Changing an antibody Fv against a winged helix-turn-helix transcriptional regulator

The target, from Elizabethkingia: MRTTSIIANKAINKESIYDRIIKGLTKIKKGSFRDIAEASGLSEQQVWKRLSELERMGMIEYTDEIRICKISGRSVGVWRLL

The starting Fv: VH: QVQLTESGPGLVAPSQSLSITCTVSGFSLTRYQVHWVRQPPGKGLEWLVVIVSNGDTAYNSALKSRLSISKDNSKSQVFLKMNSLQTDDTAMYYCARLLSSNYWGQGTTLTVSS VL: DIELTQSPATLSVTPGDSVSLSCRASQSVRNFLHWYQQKSHESPRLLIKYADSLVSGIPSRFSGSGSGTDFTLSINSVETEDFGMYFCQQAFMFPFTFGGGTKLEIK

The two are predicted to dock like this:
Amino acid sequence: MRTTSIIANKAINKESIYDRIIKGLTKIKKGSFRDIAEASGLSEQQVWKRLSELERMGMIEYTDEIRICKISGRSVGVWRLL
Amino acid sequence: QVQLTESGPGLVAPSQSLSITCTVSGFSLTRYQVHWVRQPPGKGLEWLVVIVSNGDTAYNSALKSRLSISKDNSKSQVFLKMNSLQTDDTAMYYCARLLSSNYWGQGTTLTVSS
Amino acid sequence: DIELTQSPATLSVTPGDSVSLSCRASQSVRNFLHWYQQKSHESPRLLIKYADSLVSGIPSRFSGSGSGTDFTLSINSVETEDFGMYFCQQAFMFPFTFGGGTKLEIK
């Protein structure tokens, strides 16, 4: 009983995060994971793993554009809705 | 149809400055980044600098104090400047798009010699 | 800066041989590792992107593998047009960096 409720809650929470990401990306048209997090009202940690999941689902894709993360120096890709 | 073409001075004296222009066609500088890469004669590739679509830049750590990059989106041009040239700056200089849609110019040779 | 070390520096082989070229990164670049071929007096040509994705128009005898810090470019049955320089390049973190190259030459 409790285990089933926890699994159901995790599934619902994850779909809510997906919906917020899609809404955020719709507003900005394209963005890095950081831009998406800001537009979605989510933390960067909440967003970055979900993007690969949404990509595998066929909902979003990388563009050939990049951004420079000024804090880490990383090259980060820019995502768009499919 | 994507093309990048470098043009530069060819020969420059030591201590002078380099200015090279990359003219692009077939894509917009408002959407794609452009990199500069050099290759000394008989040696490997050395990444120099990028300017990304929003105008942000990143530089080679060892050359950062001598390099600058800028662009004019409306003219489809990217400009590389390097100060205080020495003979070991002699190389082929390329502009390129390096990611999944990878395109290179033909390169322009810079010789630094007195 | 992320250092890429390619080995061996030179491979001398006969056409028809199969070869593997190594690229090692000083820290993880995940799958943001690309392989280029450069023939004499030419611009580099991208062969493999993202460690293992063959670029359109590149012969299927080329393949890539690895992730993190250890990467391999493989050429199955080397052909005469394959001789030249091979470079790995990381696109994980600025500044981008290239490996020192492996020369593939005819024995």

The site centers on target residues 62 to 75, a stretch of strands and loops that includes acidic D64 and E65, hydrophobic I66 and I68, and basic R67, K70 and R74. Binder residues are marked HC (heavy chain) or LC (light chain) and numbered sequentially along each chain, while unmarked residues are the target's. All structures and outcomes here are computed, and none has been tested by experiment.

Q: Imagine a variant that differs from the starting design only by HC Q33→D. How would its predicted affinity compare?

A: It is predicted to be lower. HC Q33, in CDR-H1, hydrogen-bonds to the backbone of D64 and packs against I66. The variant has no reliable pose, but in this setting a shorter, acidic side chain may sit poorly beside D64 and E65.

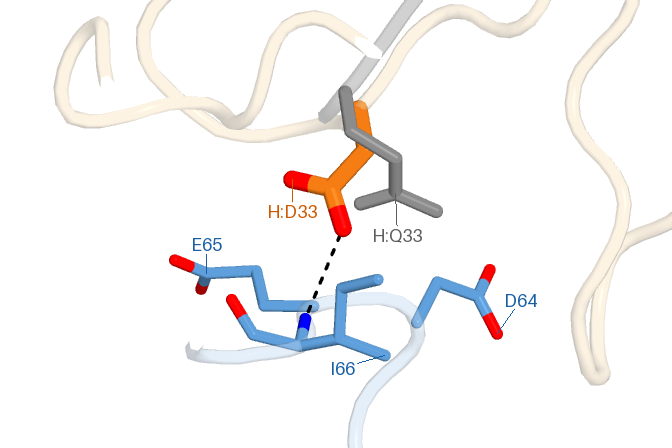
HC Q33→D near D64, E65 and I66, with the old side chain gray, the new one orange and target residues blue. Only one of the repeated predictions is pictured each time, with dashes for its possible hydrogen bonds; the description keeps to bonds found in a majority of the models.

Q: What is the expected affinity change for HC S53→T with LC F92→Y, F94→Y and F96→Y?

A: A predicted decrease. HC S53, in CDR-H2, hydrogen-bonds to E65 and R67. In CDR-L3, LC F92 lies against R74, LC F96 against S75, and LC F94 against both of these plus I66 and I68. Added hydroxyls could be awkward to bury, but the pose is uncertain and no single change can be blamed.

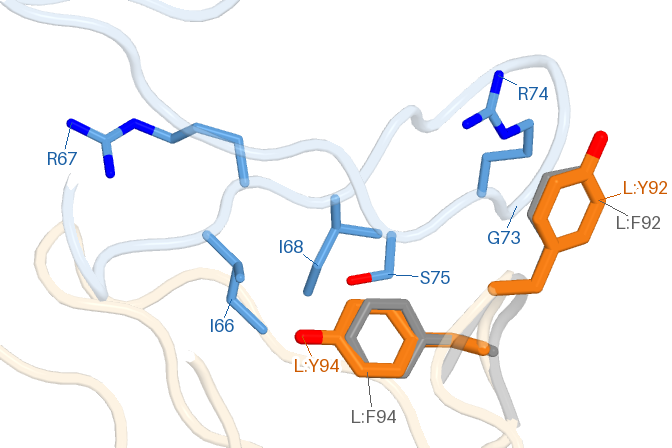
LC F94→Y and F92→Y laid onto the earlier pose, near I66, I68, R74 and S75.

Q: Is the HC R31→K variant predicted to be a poorer binder than the running best?

A: No, it is modelled as about equivalent. HC R31, in CDR-H1, sits near the like charge of R80. Lysine leaves that spot and only brushes K30 and E65, while LC F94 loses its packing on R74. Keeping the positive charge may be why little changes, and the starting design remains the running best.

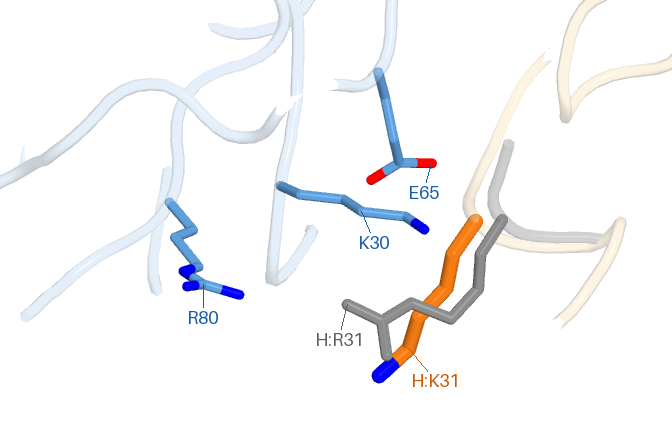
HC R31→K with K30, E65 and R80.

Q: Imagine LC F92→L, M93→F, F94→Y and F96→L together. How would predicted affinity compare?

A: It comes out lower. This rewrites most of the CDR-L3 surface facing the target, including LC M93, which only grazes residues 72 to 75. No dependable pose emerges. The loop may fit less closely against R74 and S75, though the individual effects cannot be separated.

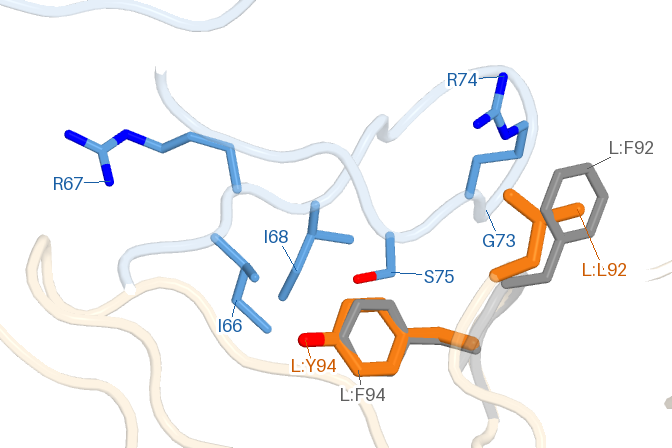
LC F94→Y and F92→L laid onto the earlier pose, near I66, I68, R74 and S75.

Q: What is the expected affinity change for HC R31→S and S53→G with LC R30→Y and F92→L?

A: A decrease is predicted. The variant removes like charges near R80 and, through LC R30 in CDR-L1, near R74. It also gives up the HC S53 hydroxyl and the LC F92 ring. Those losses might outweigh any relief, but without a settled pose this is conjecture.

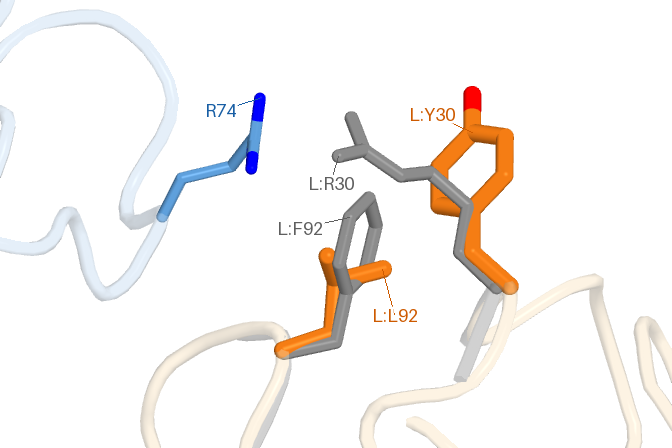
LC F92→L and R30→Y laid onto the earlier pose, beside R74.

Q: Is the variant with HC R31→S alone predicted to be a poorer binder than the running best?

A: No, it is predicted to bind better, and it becomes the running best. The like-charge pairing with R80 disappears, and serine makes only glancing contact with K30 and E65. Since lysine brings no gain, shedding the positive charge near R80 and K30 is the likely benefit.

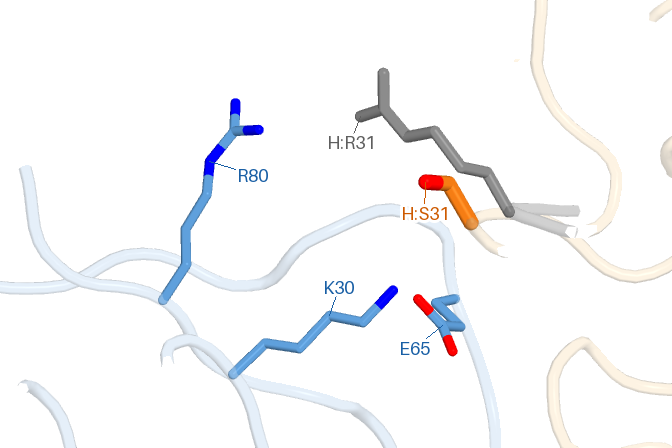
HC R31→S with K30, E65 and R80.

Q: Imagine a version of the running best that differs only by HC V52→T. How would its predicted affinity compare?

A: It is computed to be far lower. HC V52, in CDR-H2, packs against I66 and I68. Threonine has a similar shape but replaces a methyl with a hydroxyl, which may suit these isoleucines poorly with the present neighbors. The variant cannot be placed with confidence.

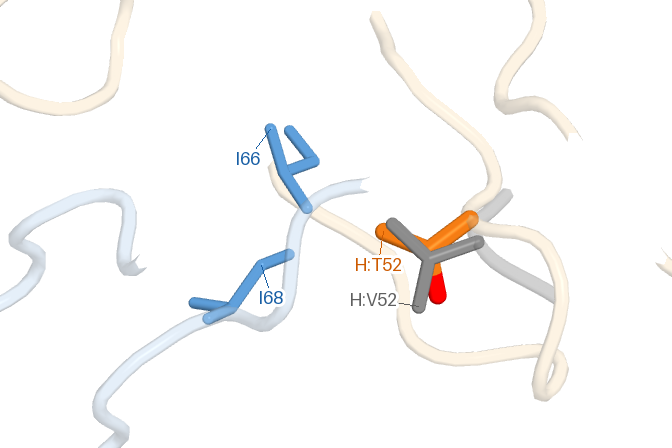
HC V52→T beside I66 and I68.

Q: What is the expected affinity change for the LC F92→M variant?

A: None to speak of is predicted, so it is not kept. Methionine loses the ring's packing on R74 but preserves the backbone-to-backbone hydrogen bond with S75. That suggests the main chain matters more here than the ring.

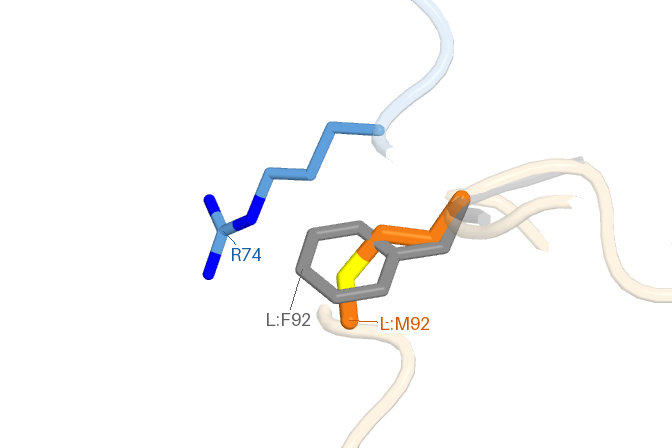
LC F92→M beside R74.

Q: Is the variant with HC T30→M, Y32→R, Q33→M and S100→G predicted to be a poorer binder than the running best?

A: Yes, far poorer in the prediction, with no trustworthy pose. In CDR-H1, HC T30 only skims K30 and E65, but HC Y32 packs on D64 and HC Q33 hydrogen-bonds to the backbone of D64 and I66. HC S100, in CDR-H3, also hydrogen-bonds to D64. Disturbing so much around D64 at once probably costs the fit.

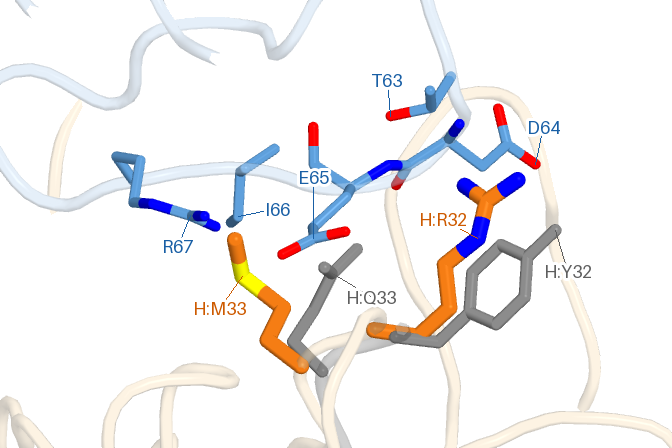
HC Q33→M and Y32→R laid onto the earlier pose, near D64, E65 and I66.

Q: Imagine HC Q33→D again, now with HC S31 in place. How would predicted affinity compare with the running best?

A: It is again lower. Aspartate keeps the hydrogen bond to the I66 backbone, but loses the one to the D64 backbone and glutamine's packing on E65 and I66. It also brings a negative charge close to E65, apparently with too little in return.

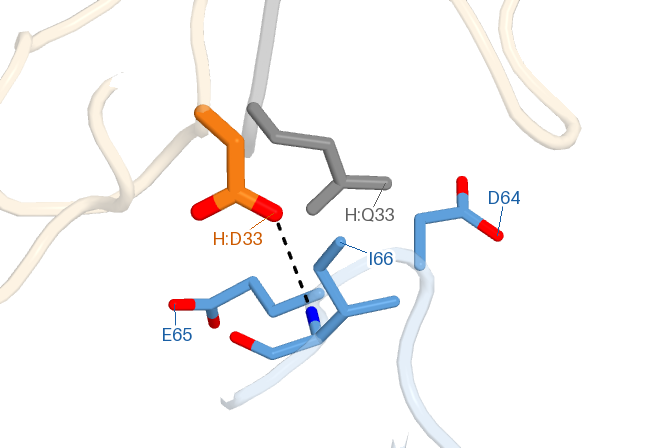
HC Q33→D with D64, E65 and I66.

Q: What is the expected affinity change for the LC F96→L variant?

A: A large predicted decrease. LC F96, late in CDR-L3, rests against S75, and with leucine no clear pose is found. Leucine is hydrophobic but smaller and not flat, so it may fail to fill the same space.

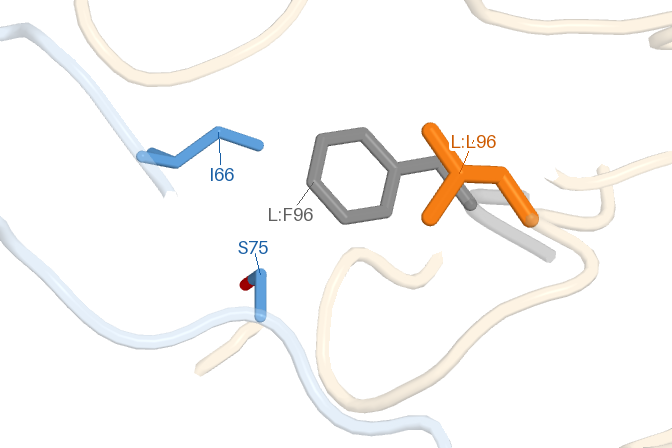
LC F96→L near I66 and S75.

Q: Is the LC F96→I variant predicted to be a poorer binder than the running best?

A: Yes, a far poorer one by prediction, and its pose is unresolved too. Moving the side chain's branch does not make up for the ring that lies on S75. Together with leucine, this suggests that hydrophobicity alone is not enough here.

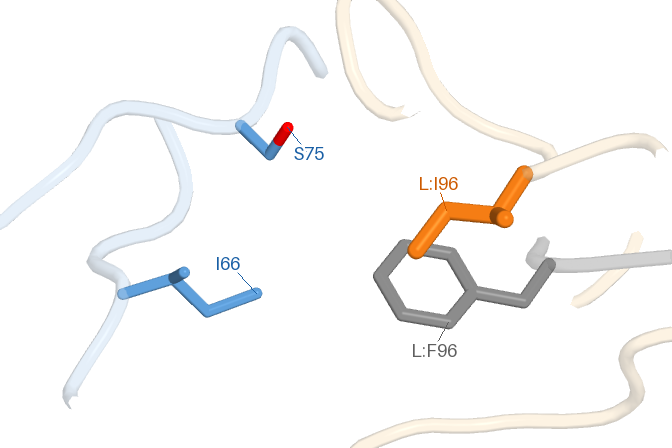
LC F96→I near I66 and S75.

Q: Imagine HC Q33→D and V52→T combined with LC F92→M and M93→W. How would predicted affinity compare with the running best?

A: It is predicted to be higher, and all four changes carry forward. HC D33 remains near the like charge of E65, but packs against it and hydrogen-bonds to the I66 backbone. HC T52 keeps I68 and lets go of I66. LC M92 retains the backbone bond with S75 and packs on R74, as does LC W93 in place of methionine.

CDR-H2 also gains contacts: HC N54 packs on R67, HC D56 packs on I68, and the HC T57 backbone hydrogen-bonds to K70. Both heavy-chain changes are unfavorable alone and LC F92→M is neutral, so the combination may let the loops settle differently. LC M93→W is not tested alone, and no one change can take the credit.

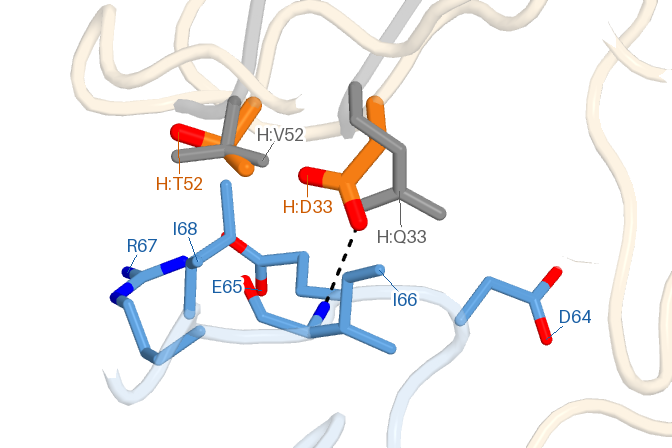
HC Q33→D and V52→T with D64, E65, I66, R67 and I68.

Q: What is the expected affinity change for the HC L98→G variant?

A: A predicted increase, making this the running best. HC L98, in CDR-H3, has no lasting contact with the target, and glycine only just reaches D64. Nearby, HC S101 gains packing on D64 while HC S100 loses its hydrogen bond to it. Glycine's flexibility may help the loop fit around D64, although these contacts explain the gain only partly.

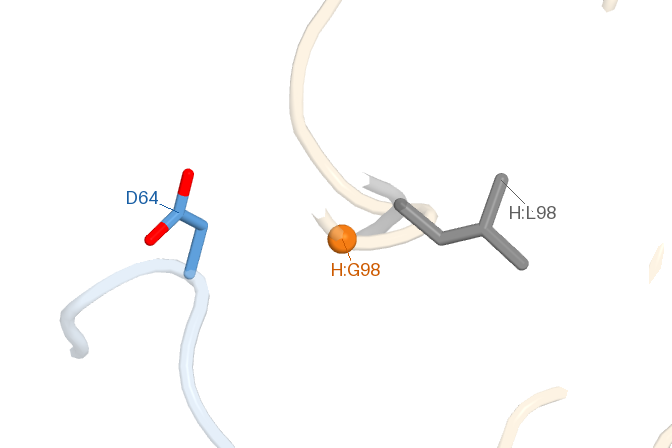
HC L98→G near D64, with the old binder laid onto the new pose.

Q: Is the HC D33→P variant predicted to be a poorer binder than the running best?

A: Yes, it is modelled as far poorer. In the running best, HC D33 forms a salt bridge with R67 as well as hydrogen-bonding to the I66 backbone. Proline does neither, though it packs on D64, E65 and I66, ends the repulsion with E65, and the HC S100 bond to D64 returns. HC S53 and N54 also lose R67, and HC D56 loses I68. The polar network around R67 seems worth more than the added packing.

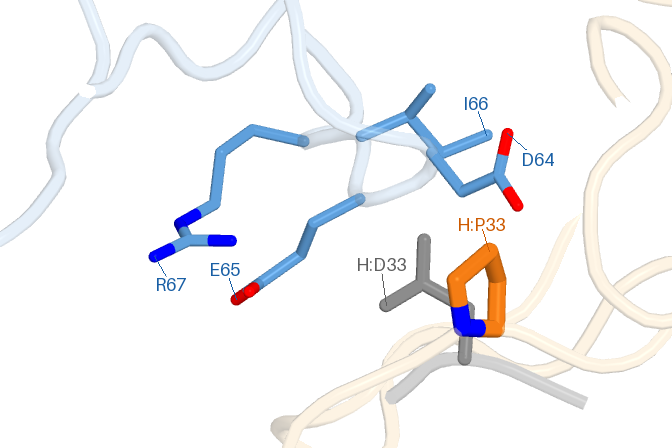
HC D33→P with D64, E65, I66 and R67.

Q: Imagine a version of the running best that differs only by LC F94→Y. How would its predicted affinity compare?

A: It is expected to be far lower. LC F94 nestles among I66, I68, R74 and S75, and its backbone hydrogen-bonds to that of G73. The variant yields no convincing pose. Its hydroxyl probably lacks room or a partner there, consistent with the earlier setbacks that include this change.

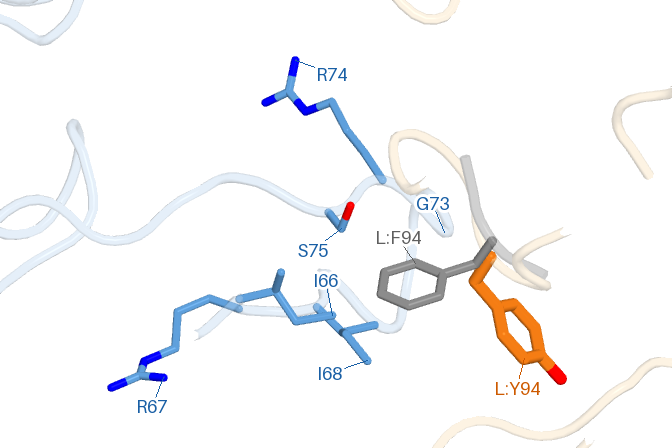
LC F94→Y among I66, R67, I68, G73, R74 and S75.

The best design overall carries HC R31→S, Q33→D, V52→T and L98→G, with LC F92→M and M93→W. It is predicted to bind far better than the start, and its interface is modelled with confidence.

Its sequence: VH: QVQLTESGPGLVAPSQSLSITCTVSGFSLTSYDVHWVRQPPGKGLEWLVVITSNGDTAYNSALKSRLSISKDNSKSQVFLKMNSLQTDDTAMYYCARGLSSNYWGQGTTLTVSS VL: DIELTQSPATLSVTPGDSVSLSCRASQSVRNFLHWYQQKSHESPRLLIKYADSLVSGIPSRFSGSGSGTDFTLSINSVETEDFGMYFCQQAMWFPFTFGGGTKLEIK

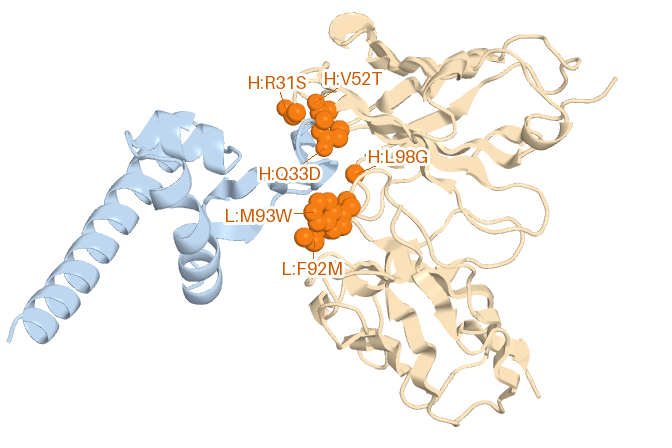
The final complex, with the target pale blue, the binder pale orange and side chains that differ from the start as orange spheres.

On the light chain, the predictions favor phenylalanine at LC 94 and 96, covering I66 and S75, with LC F94 also reaching I68 and R74. Backbone hydrogen bonds tie CDR-L3 to G73 and S75. LC 92 accepts methionine or phenylalanine, LC W93 lies against R74, and LC F32 and Y50 pack on Y62.

On the heavy chain, they favor polar partners for the target's charges: HC R97 and S101 for D64, HC S53 for E65 and R67, and HC D56 for K70, although these are retained contacts that are not tested singly. They also favor a small, neutral residue at HC 31 and glycine at HC 98. HC D33, which pairs with R67, and HC T52, which packs on I68, are favored only in the combination that includes LC M92 and W93.

The predictions argue against a positive charge at HC 31, proline at HC 33, tyrosine at LC 94, leucine or isoleucine at LC 96, and introducing HC D33 or T52 alone.